The target is prefoldin subunit 5 from Chelicerata, part of a chaperone that delivers unfolded proteins to a chaperonin. The site lies mainly along two helical stretches, where a greasy strip is bordered by polar and charged side chains.

Target sequence: MAGENVTTVDLSELPLPRLTQIKQELDTQVEIFGSSLQQLKIAQKKYGDSKECVERMQNMKEGNSLLVPLTDSMYVPGELDETKKVLIDIGTGYYVEKEIPDAIDYFKRKVKFVTTQIEKVQQIMKDKLIAREVVIETMESKIQATLAAQQASVAAAKS

Our starting binder, a helical miniprotein of 64 residues: MKSLIKVFLELFEIFLNIITDPEFREKIEKLKPELKKPGSDEEARKIFKEFIKIFKEYLKNFPV

Here is the predicted structure of the unmutated complex.
Amino acid sequence: MAGENVTTVDLSELPLPRLTQIKQELDTQVEIFGSSLQQLKIAQKKYGDSKECVERMQNMKEGNSLLVPLTDSMYVPGELDETKKVLIDIGTGYYVEKEIPDAIDYFKRKVKFVTTQIEKVQQIMKDKLIAREVVIETMESKIQATLAAQQASVAAAKS
Amino acid sequence: MKSLIKVFLELFEIFLNIITDPEFREKIEKLKPELKKPGSDEEARKIFKEFIKIFKEYLKNFPV
């Protein structure tokens, strides 16, 4: 790619100690985003598992009369003659009663929203990793130039 | 503002947008002003670790 990169030009003017600091800052930022991404993926899985549990309930025959645990935190009331409903624990011991199709939609929307946040974090990390590579390439170029200058200086002193 | 504080504030908003529980949102909102104060990157990291601990607690109390 022959296109100019303003960031690359700016970096080439920086001394090695500053480039080292920038690399360290990028490494730290990637670590922080990576740890946060793990937590977001856990949330995504929890919502997805809840959605799958309710979807399995949707396939159950009308007329089940027993309280059936779906998850550690989600239960269905027993029904003999009604459309099935579920109770959703929204994180405080506070429950919201929803029709099964509405519960599926609730969890689907939560999965989609968390997925959007995951994608945002992934893009930020990708951009920072690309910047990190440019910094490393610039550092390597400057190190090579410094070594060449030192070799020239030593050779001149020998004469 | 230091770049690490900006990173934490950005992540703070991302996680806060996920949490709908008023009690957990209140706990997290109390930490936000501490991140905005001028301070060391070490202090900002400590505050962010507290925030992640609250988020993990939220996930444990969340269904599934």
């Amino acid at each position: 790619m022959a296109g100019e990169n303003v960031t690359t030009v700016d970096l080439s003017e920086l001394p090695l100690p500053r480039l080292t600091q920038i690399k360290q800052e990028l490494d730290t930022q990637v670590e922080i985003f990576g740890s946060s991404l793990q937590q977001l993926k856990i949330a995504q899985k929890k919502y997805g598992d809840s959605k799958e549990c309710v979807e399995r309930m949707q396939n159950m025959k009308e007329g089940n009369s027993l309280l059936v645990p779906l998850t550690d935190s989600m239960y269905v009331p027993g029904e003999l003659d009604e459309t099935k409903k579920v109770l959703i624990d929204i994180g405080t011991g506070y429950y919201v009663e929803k029709e099964i199709p509405d519960a599926i939609d609730y969890f689907k929307r939560k999965v989609k929203f968390v997925t959007t946040q995951i994608e945002k974090v992934q893009q930020i990390m990708k951009d920072k990793l690309i910047a990190r590579e440019v910094v490393i390439e610039t550092m390597e170029s400057k190190i090579q130039a410094t070594l060449a200058a030192q070799q020239a200086s030593v050779a001149a002193a020998k004469s | 503002m230091k770049s690490l504080i900006k990173v934490f504030l950005e992540l703070f908003e991302i996680f806060l947008n996920i949490i709908t529980d008023p009690e957990f949102r209140e706990k997290i909102e109390k930490l936000k002003p501490e991140l905005k104060k001028p301070g060391s990157d070490e202090e900002a990291r400590k505050i962010f670790k507290e925030f992640i601990k609250i988020f993990k607690e939220y996930l444990k109390n969340f269904p599934v």

All structures and binding effects here come from computation, not experiment. Each step mutates the binder and is compared with the baseline, the best design so far. At the outset, binder helix 1 lies along target I32, F33, L40 and F113, while helix 3 and the tail reach target Q39 through Y47.

Is the F8→H variant predicted to bind more weakly than the baseline, or more strongly? More weakly, the prediction says. Binder F8, in helix 1, rests against target I32, and with histidine the complex cannot be modelled reliably. A polar ring probably makes a poor partner for that hydrocarbon side chain. We keep F8.

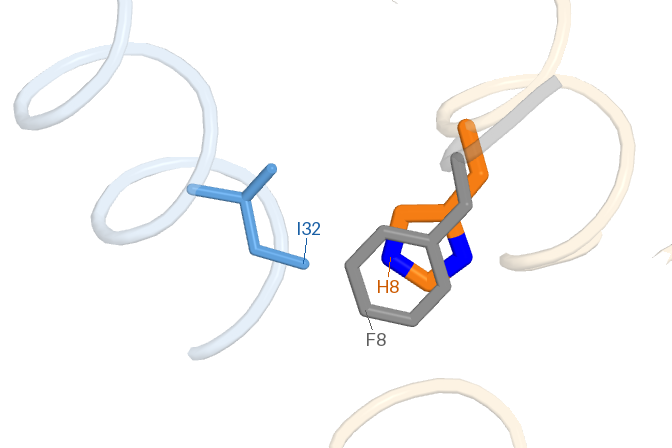
F8→H beside target I32, with the old side chain gray, the new one orange and the target blue. Here and below, any dashes link polar atoms that lie close in one sampled model; the discussion ignores those that don't recur across predictions.

Is L11→K + R45→K + L59→F + P63→L an improvement or a regression? A large predicted regression, with no dependable placement, so we discard it. Binder L11 had sat against target F33 and S36, L59 against I42, A43 and K46, and P63 against D89, while R45 only grazed the target. Burying a charge at position 11 is a plausible cause, but the mutations cannot be separated.

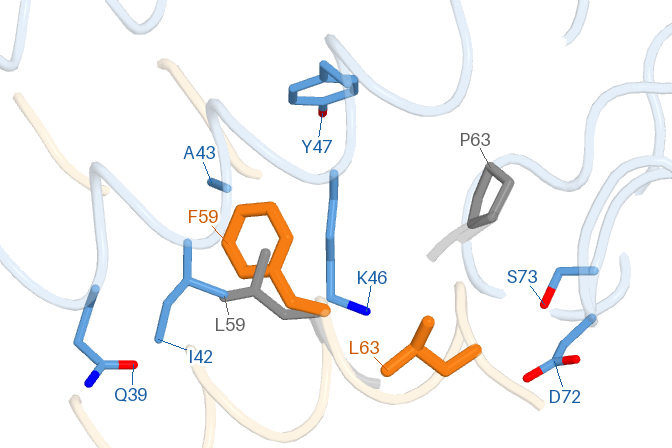
L59→F + P63→L, overlaid on the earlier pose, near target I42, A43, K46 and Y47.

Does I52→M + F62→M undermine what the baseline does well? No, it is predicted to build on it, and becomes the baseline. In helix 3, M52 settles against target Q39, which isoleucine only brushed. In the tail, M62 keeps target Y47 and adds A43 and K46. Flexible, unbranched methionine may follow this surface better, though either mutation could be responsible.

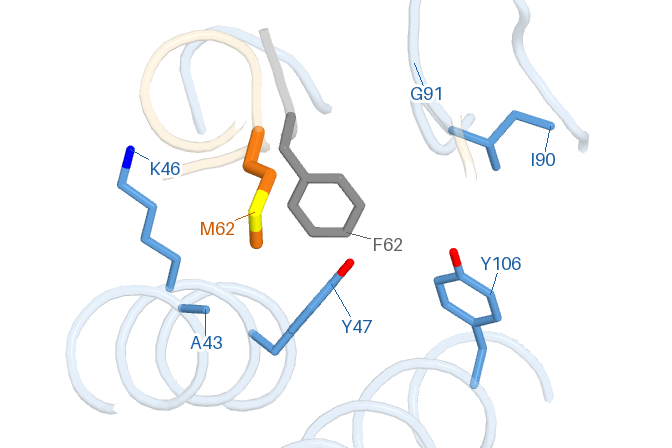
F62→M with target A43, K46 and Y47.

Is the interaction likely to be reinforced by K6→E? Yes, likely reinforced, and we carry it forward. Neither side chain at this helix 1 position holds a lasting contact. Nearby, binder M1 gains target L26 and K2 gains a backbone hydrogen bond with Q29, while binder E10 loses I124. The effect seems indirect, and the contacts do not settle its cause.

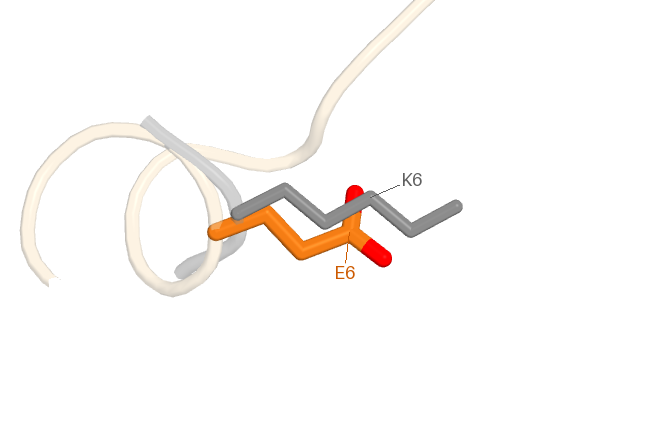
K6→E, with no target residue close enough to draw.

Would V7→A + F8→I + K56→F strengthen the binder's predicted grip? Yes, the modelled grip strengthens, giving a new baseline. Helix 1 loses bulk: A7 keeps target Q29 but releases F33, and I8 only skims I32. In helix 3, lysine had reached target Q39 alone, whereas F56 also covers L40 and A43, a natural setting for a nonpolar ring. The binder shifts too, bringing its S3 to target E25 and its L4 to T28, so the credit belongs to the set.

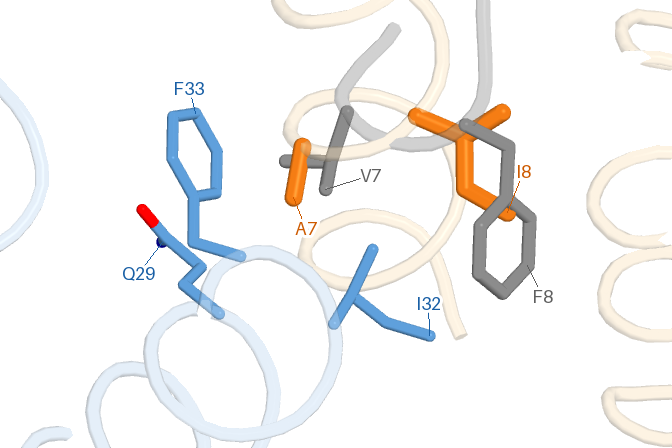
V7→A + F8→I with target Q29, I32 and F33.

What does I18→A + F51→M + K60→D + N61→S do to computed binding strength? Predicted strength increases, and we adopt the set. Binder K60, at the end of helix 3, paired with target D89 but sat near the like charge of K46. D60 instead forms a salt bridge with K46, a hydrogen bond with Y47, and backbone hydrogen bonds with Y106 and K110. Binder A18 keeps target F113 and releases Q117, while position 51 stays off the interface and 61 stays marginal. Turning repulsion into attraction is an appealing explanation, but nothing isolates it.

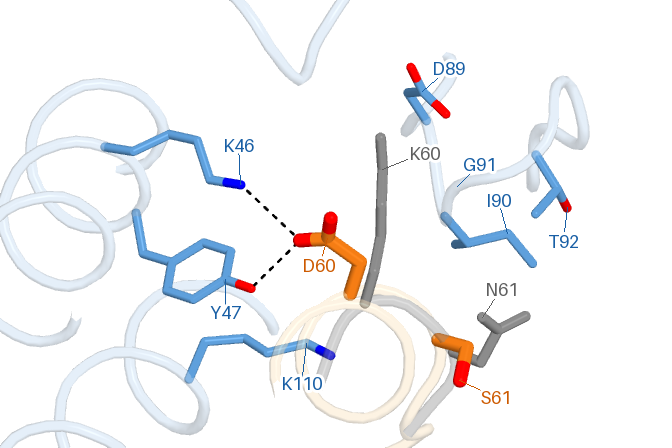
K60→D + N61→S with target K46, Y47, D89, I90 and K110.

Would A18→V + M52→L + Y58→L + D60→A be expected to bind more weakly or more strongly? More weakly, most likely, so the baseline stands. Alanine at 60 touches target I90 but cannot keep the salt bridge to K46 or the hydrogen bond to Y47. Binder L52 loses target Q39, L58 loses tyrosine's faint touch on F113, and V18 still meets F113. Any of these changes may contribute.

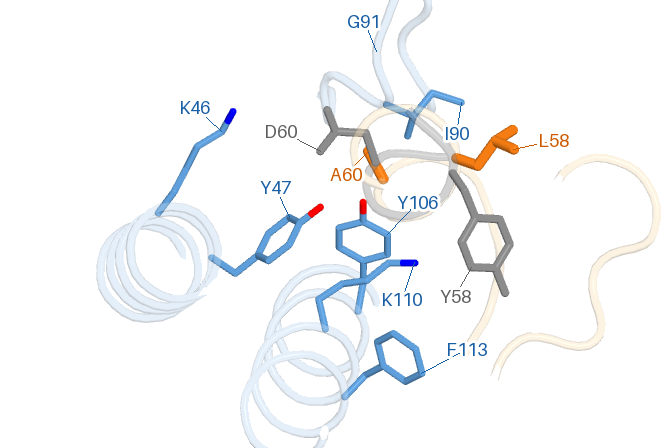
D60→A + Y58→L with target K46, Y47, I90 and F113.

Is R45→Q + F56→L an improvement or a regression? Neither; it is computed to be on par, and is not retained. Neutral Q45 gives up the salt bridge to target E31, and the smaller L56 only grazes Q39, A43 and Y47. New contacts, from binder L11 to target V121 and binder F55 to target L40, may compensate.

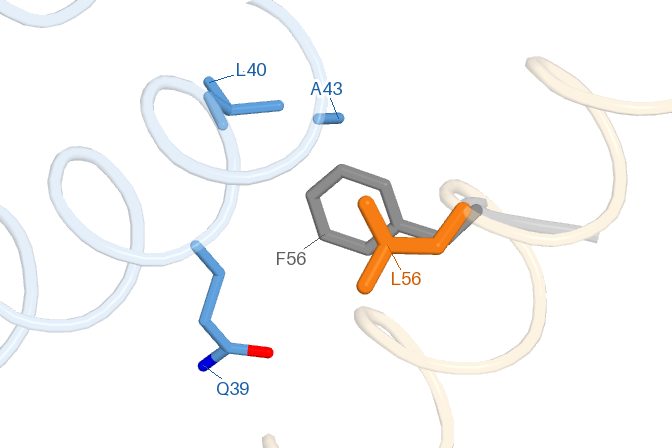
F56→L with target Q39, L40 and A43.

Does M62→L undermine the baseline? No, it keeps pace in the prediction, and methionine stays. Binder M62 now lies against target K110 and F113. Leucine, similarly greasy, keeps F113 and swaps a backbone hydrogen bond with K110 for one with Y106, apparently an even trade.

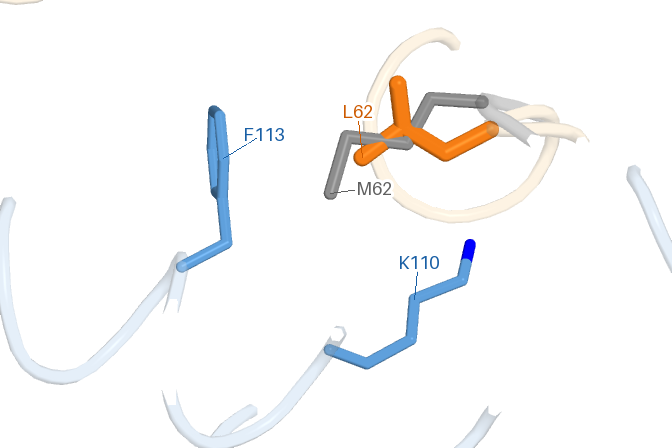
M62→L with target K110 and F113.

Is the interaction likely to be reinforced by L4→Y + L11→Q + A18→R + L59→F? No, likely badly undermined, with no trustworthy pose, and we drop it. Binder L4 had covered target T28 and I32, L11 had met F33 and S36, and A18 had met F113. Binder L59 had nestled among target Y47, F113 and V114. Added bulk or polarity could disturb any of these. Notice that a polar residue at 11 has again arrived with F59, so we cannot divide the blame.

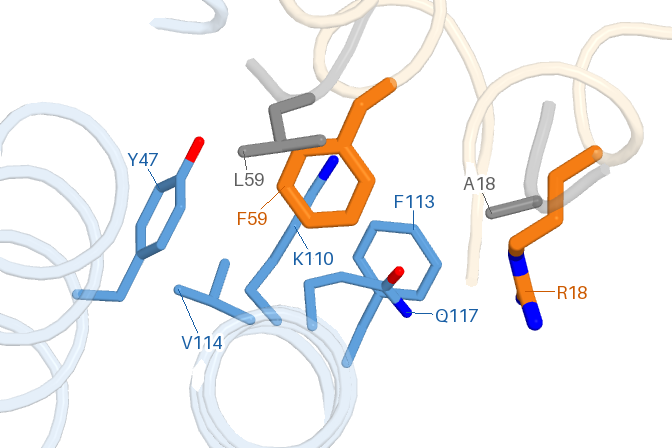
L59→F + A18→R with target Y47, F113, V114 and Q117.

Would S3→A + L59→I + M62→P strengthen the modelled grip? No, predicted binding stays roughly where it was, and so does the baseline. Binder A3 loses serine's hydrogen bond to the target E25 backbone but gains a backbone bond with Q29. I59 keeps target Y47 and F113, though not V114, and P62 moves to target I90. Both ends of the binder seem able to find alternative partners.

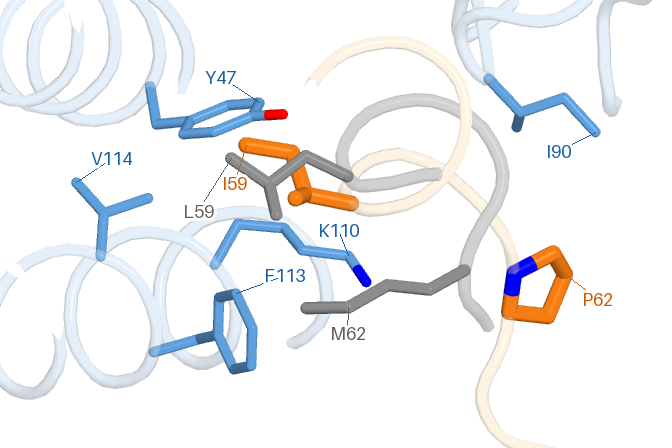
L59→I + M62→P with target Y47, I90, K110, F113 and V114.

How does S3→A + M62→F affect predicted binding strength? The computed strength is essentially unaffected, and we pass it over. Binder A3 again trades the hydrogen bond with target E25 for one with Q29. F62 keeps the backbone bond to target K110 but leaves F113, which binder V64 picks up. The serine hydroxyl looks dispensable.

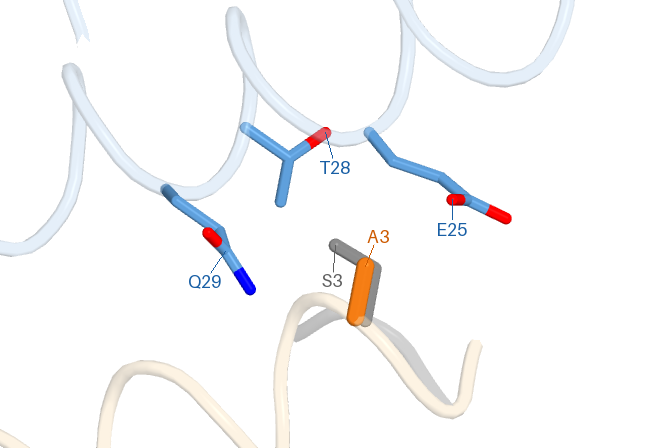
S3→A with target E25, T28 and Q29.

Is F24→Y + F48→Y + L59→I predicted to bind more weakly or more strongly? Probably neither; it comes out roughly equal, and the baseline holds. Position 24, in helix 2, stays off the target, and I59 preserves leucine's contacts. Binder Y48 keeps target I32 and adds hydrogen bonds to S35, Q39 and the S36 backbone. Such bonds may merely replace those the same groups make with water.

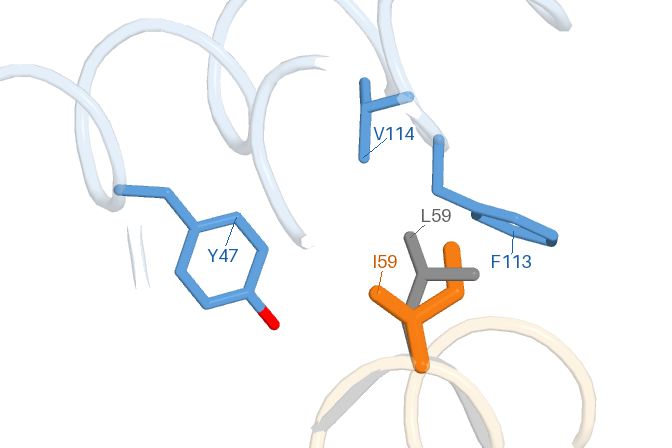
L59→I with target Y47, F113 and V114.

Is S3→D + L4→F + A18→L an improvement or a regression? A predicted regression, which we set aside. Binder D3 loses serine's hydrogen bond and puts a negative charge beside target E25. F4 keeps target T28 and I32, while L18 leaves F113 for Q117 and K120. Repulsion and the larger residue at 18 are both reasonable suspects.

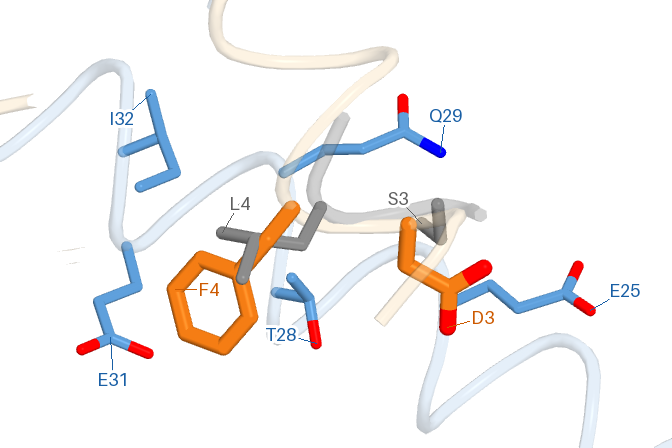
S3→D + L4→F with target E25, T28 and I32.

Does M62→P undermine the baseline? No, it is expected to keep pace, though we do not adopt it. Proline leaves target K110 and F113 for I90, and binder D60 loses its backbone bond to K110. That even a rigid proline fits suggests an accommodating tail.

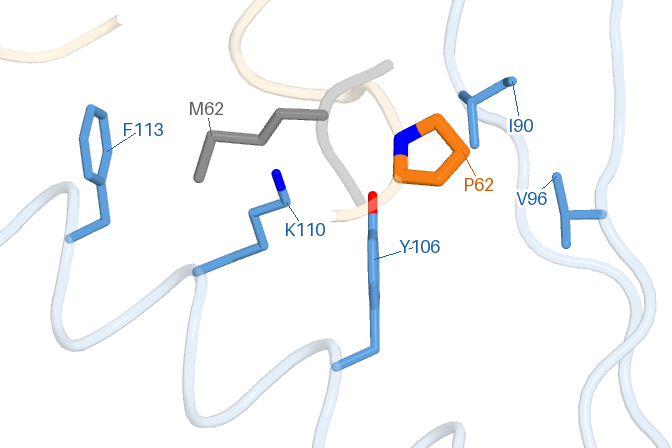
M62→P with target I90, K110 and F113.

Is the interaction likely to be reinforced by K2→R? No, it is likely left as is, and lysine remains. The swap preserves the charge at the tip of helix 1, where neither residue keeps in touch with the target.

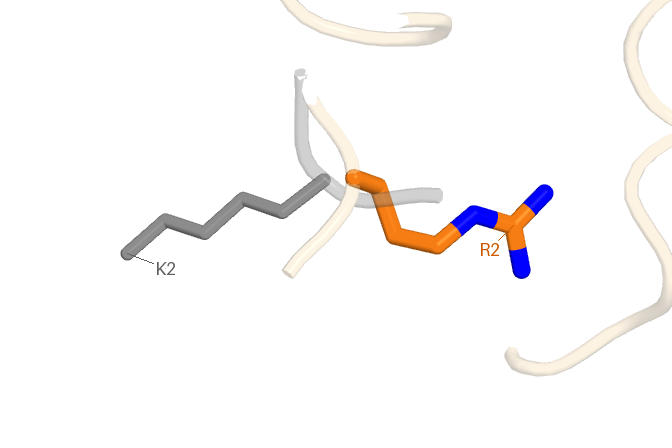
K2→R, with no target residue near enough to show.

Would E10→R + F56→Y + L59→K strengthen the computed grip? No, the predicted grip weakens sharply, no reliable pose emerges, and we reject it. Binder E10 had touched target F33 and paired with K128, which arginine would be expected to repel. Y56 brings a hydroxyl toward target L40 and A43, and K59 brings a charge to the greasy patch of Y47, F113 and V114. Each could be costly.

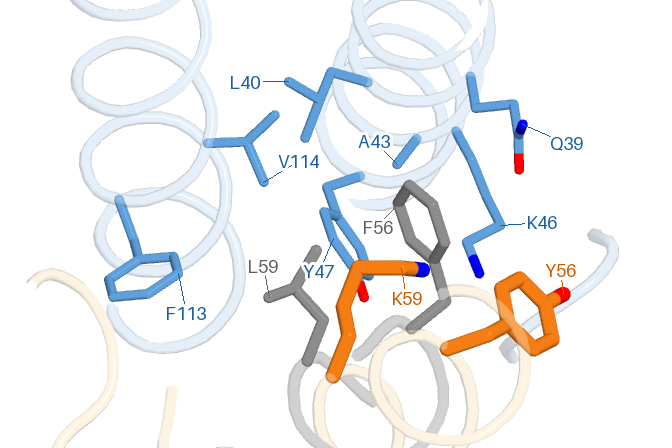
L59→K + F56→Y, overlaid on the earlier pose, near target L40, A43, Y47, F113 and V114.

What is the impact of L11→I + M52→L + L59→I + D60→A on modelled binding strength? Little or none is predicted, so the baseline stays. Binder I11 keeps target F33 and S36 and adds V121, and I59 retains its partners. L52 loosens from target S36 and Q39, and A60 again forfeits K46 and Y47. That salt bridge is therefore not essential here. Either the isoleucines compensate, or the earlier decline with L52 and A60 owed more to A18→V or Y58→L.

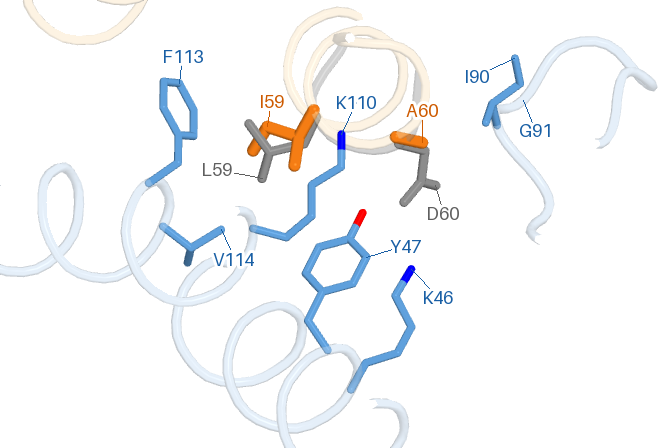
L59→I + D60→A with target K46, Y47, F113 and V114.

The best design comes from the sixth step and is predicted to bind far better than the start, with a confidently modelled interface. It carries K6→E + V7→A + F8→I + I18→A + F51→M + I52→M + K56→F + K60→D + N61→S + F62→M.

Final sequence: MKSLIEAILELFEIFLNAITDPEFREKIEKLKPELKKPGSDEEARKIFKEMMKIFFEYLDSMPV

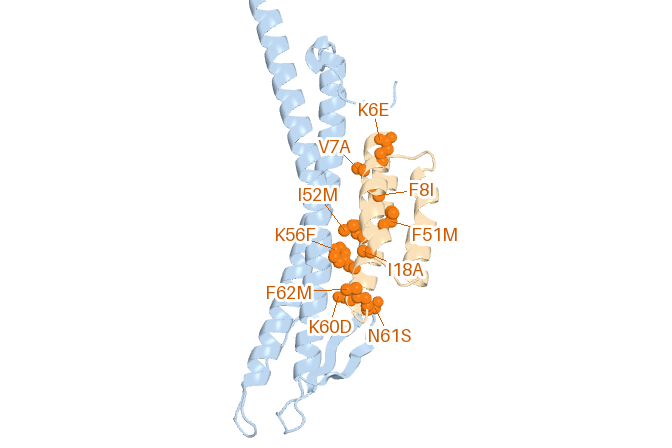
The final complex, target pale blue and binder pale orange, with side chains that differ from the start as orange spheres.

So what does this target want? The predictions favor a nonpolar face on binder helix 1: positions 4, 7 and 8 around target I32, leucine or isoleucine at 11 against F33 and S36, and I14 and F15 toward V121 and L40. On helix 3 they favor methionine at 52 beside target Q39, phenylalanine at 56 over L40 and A43, and leucine or isoleucine at 59 among Y47, F113 and V114, although leucine can stand in at 52 or 56. At the rim, binder E10, R45 and D60 complement target K128, E31 and K46, but the pairings at 45 and 60 can be given up in some combinations. Binder positions 2 and 62 tolerate the substitutions tried.

The predictions disfavor histidine at binder position 8. Less certainly, since these came in groups, they argue against polar residues at 11, phenylalanine or lysine at 59, growing the alanine at 18, and charges at 3 or 10 that match their target neighbors.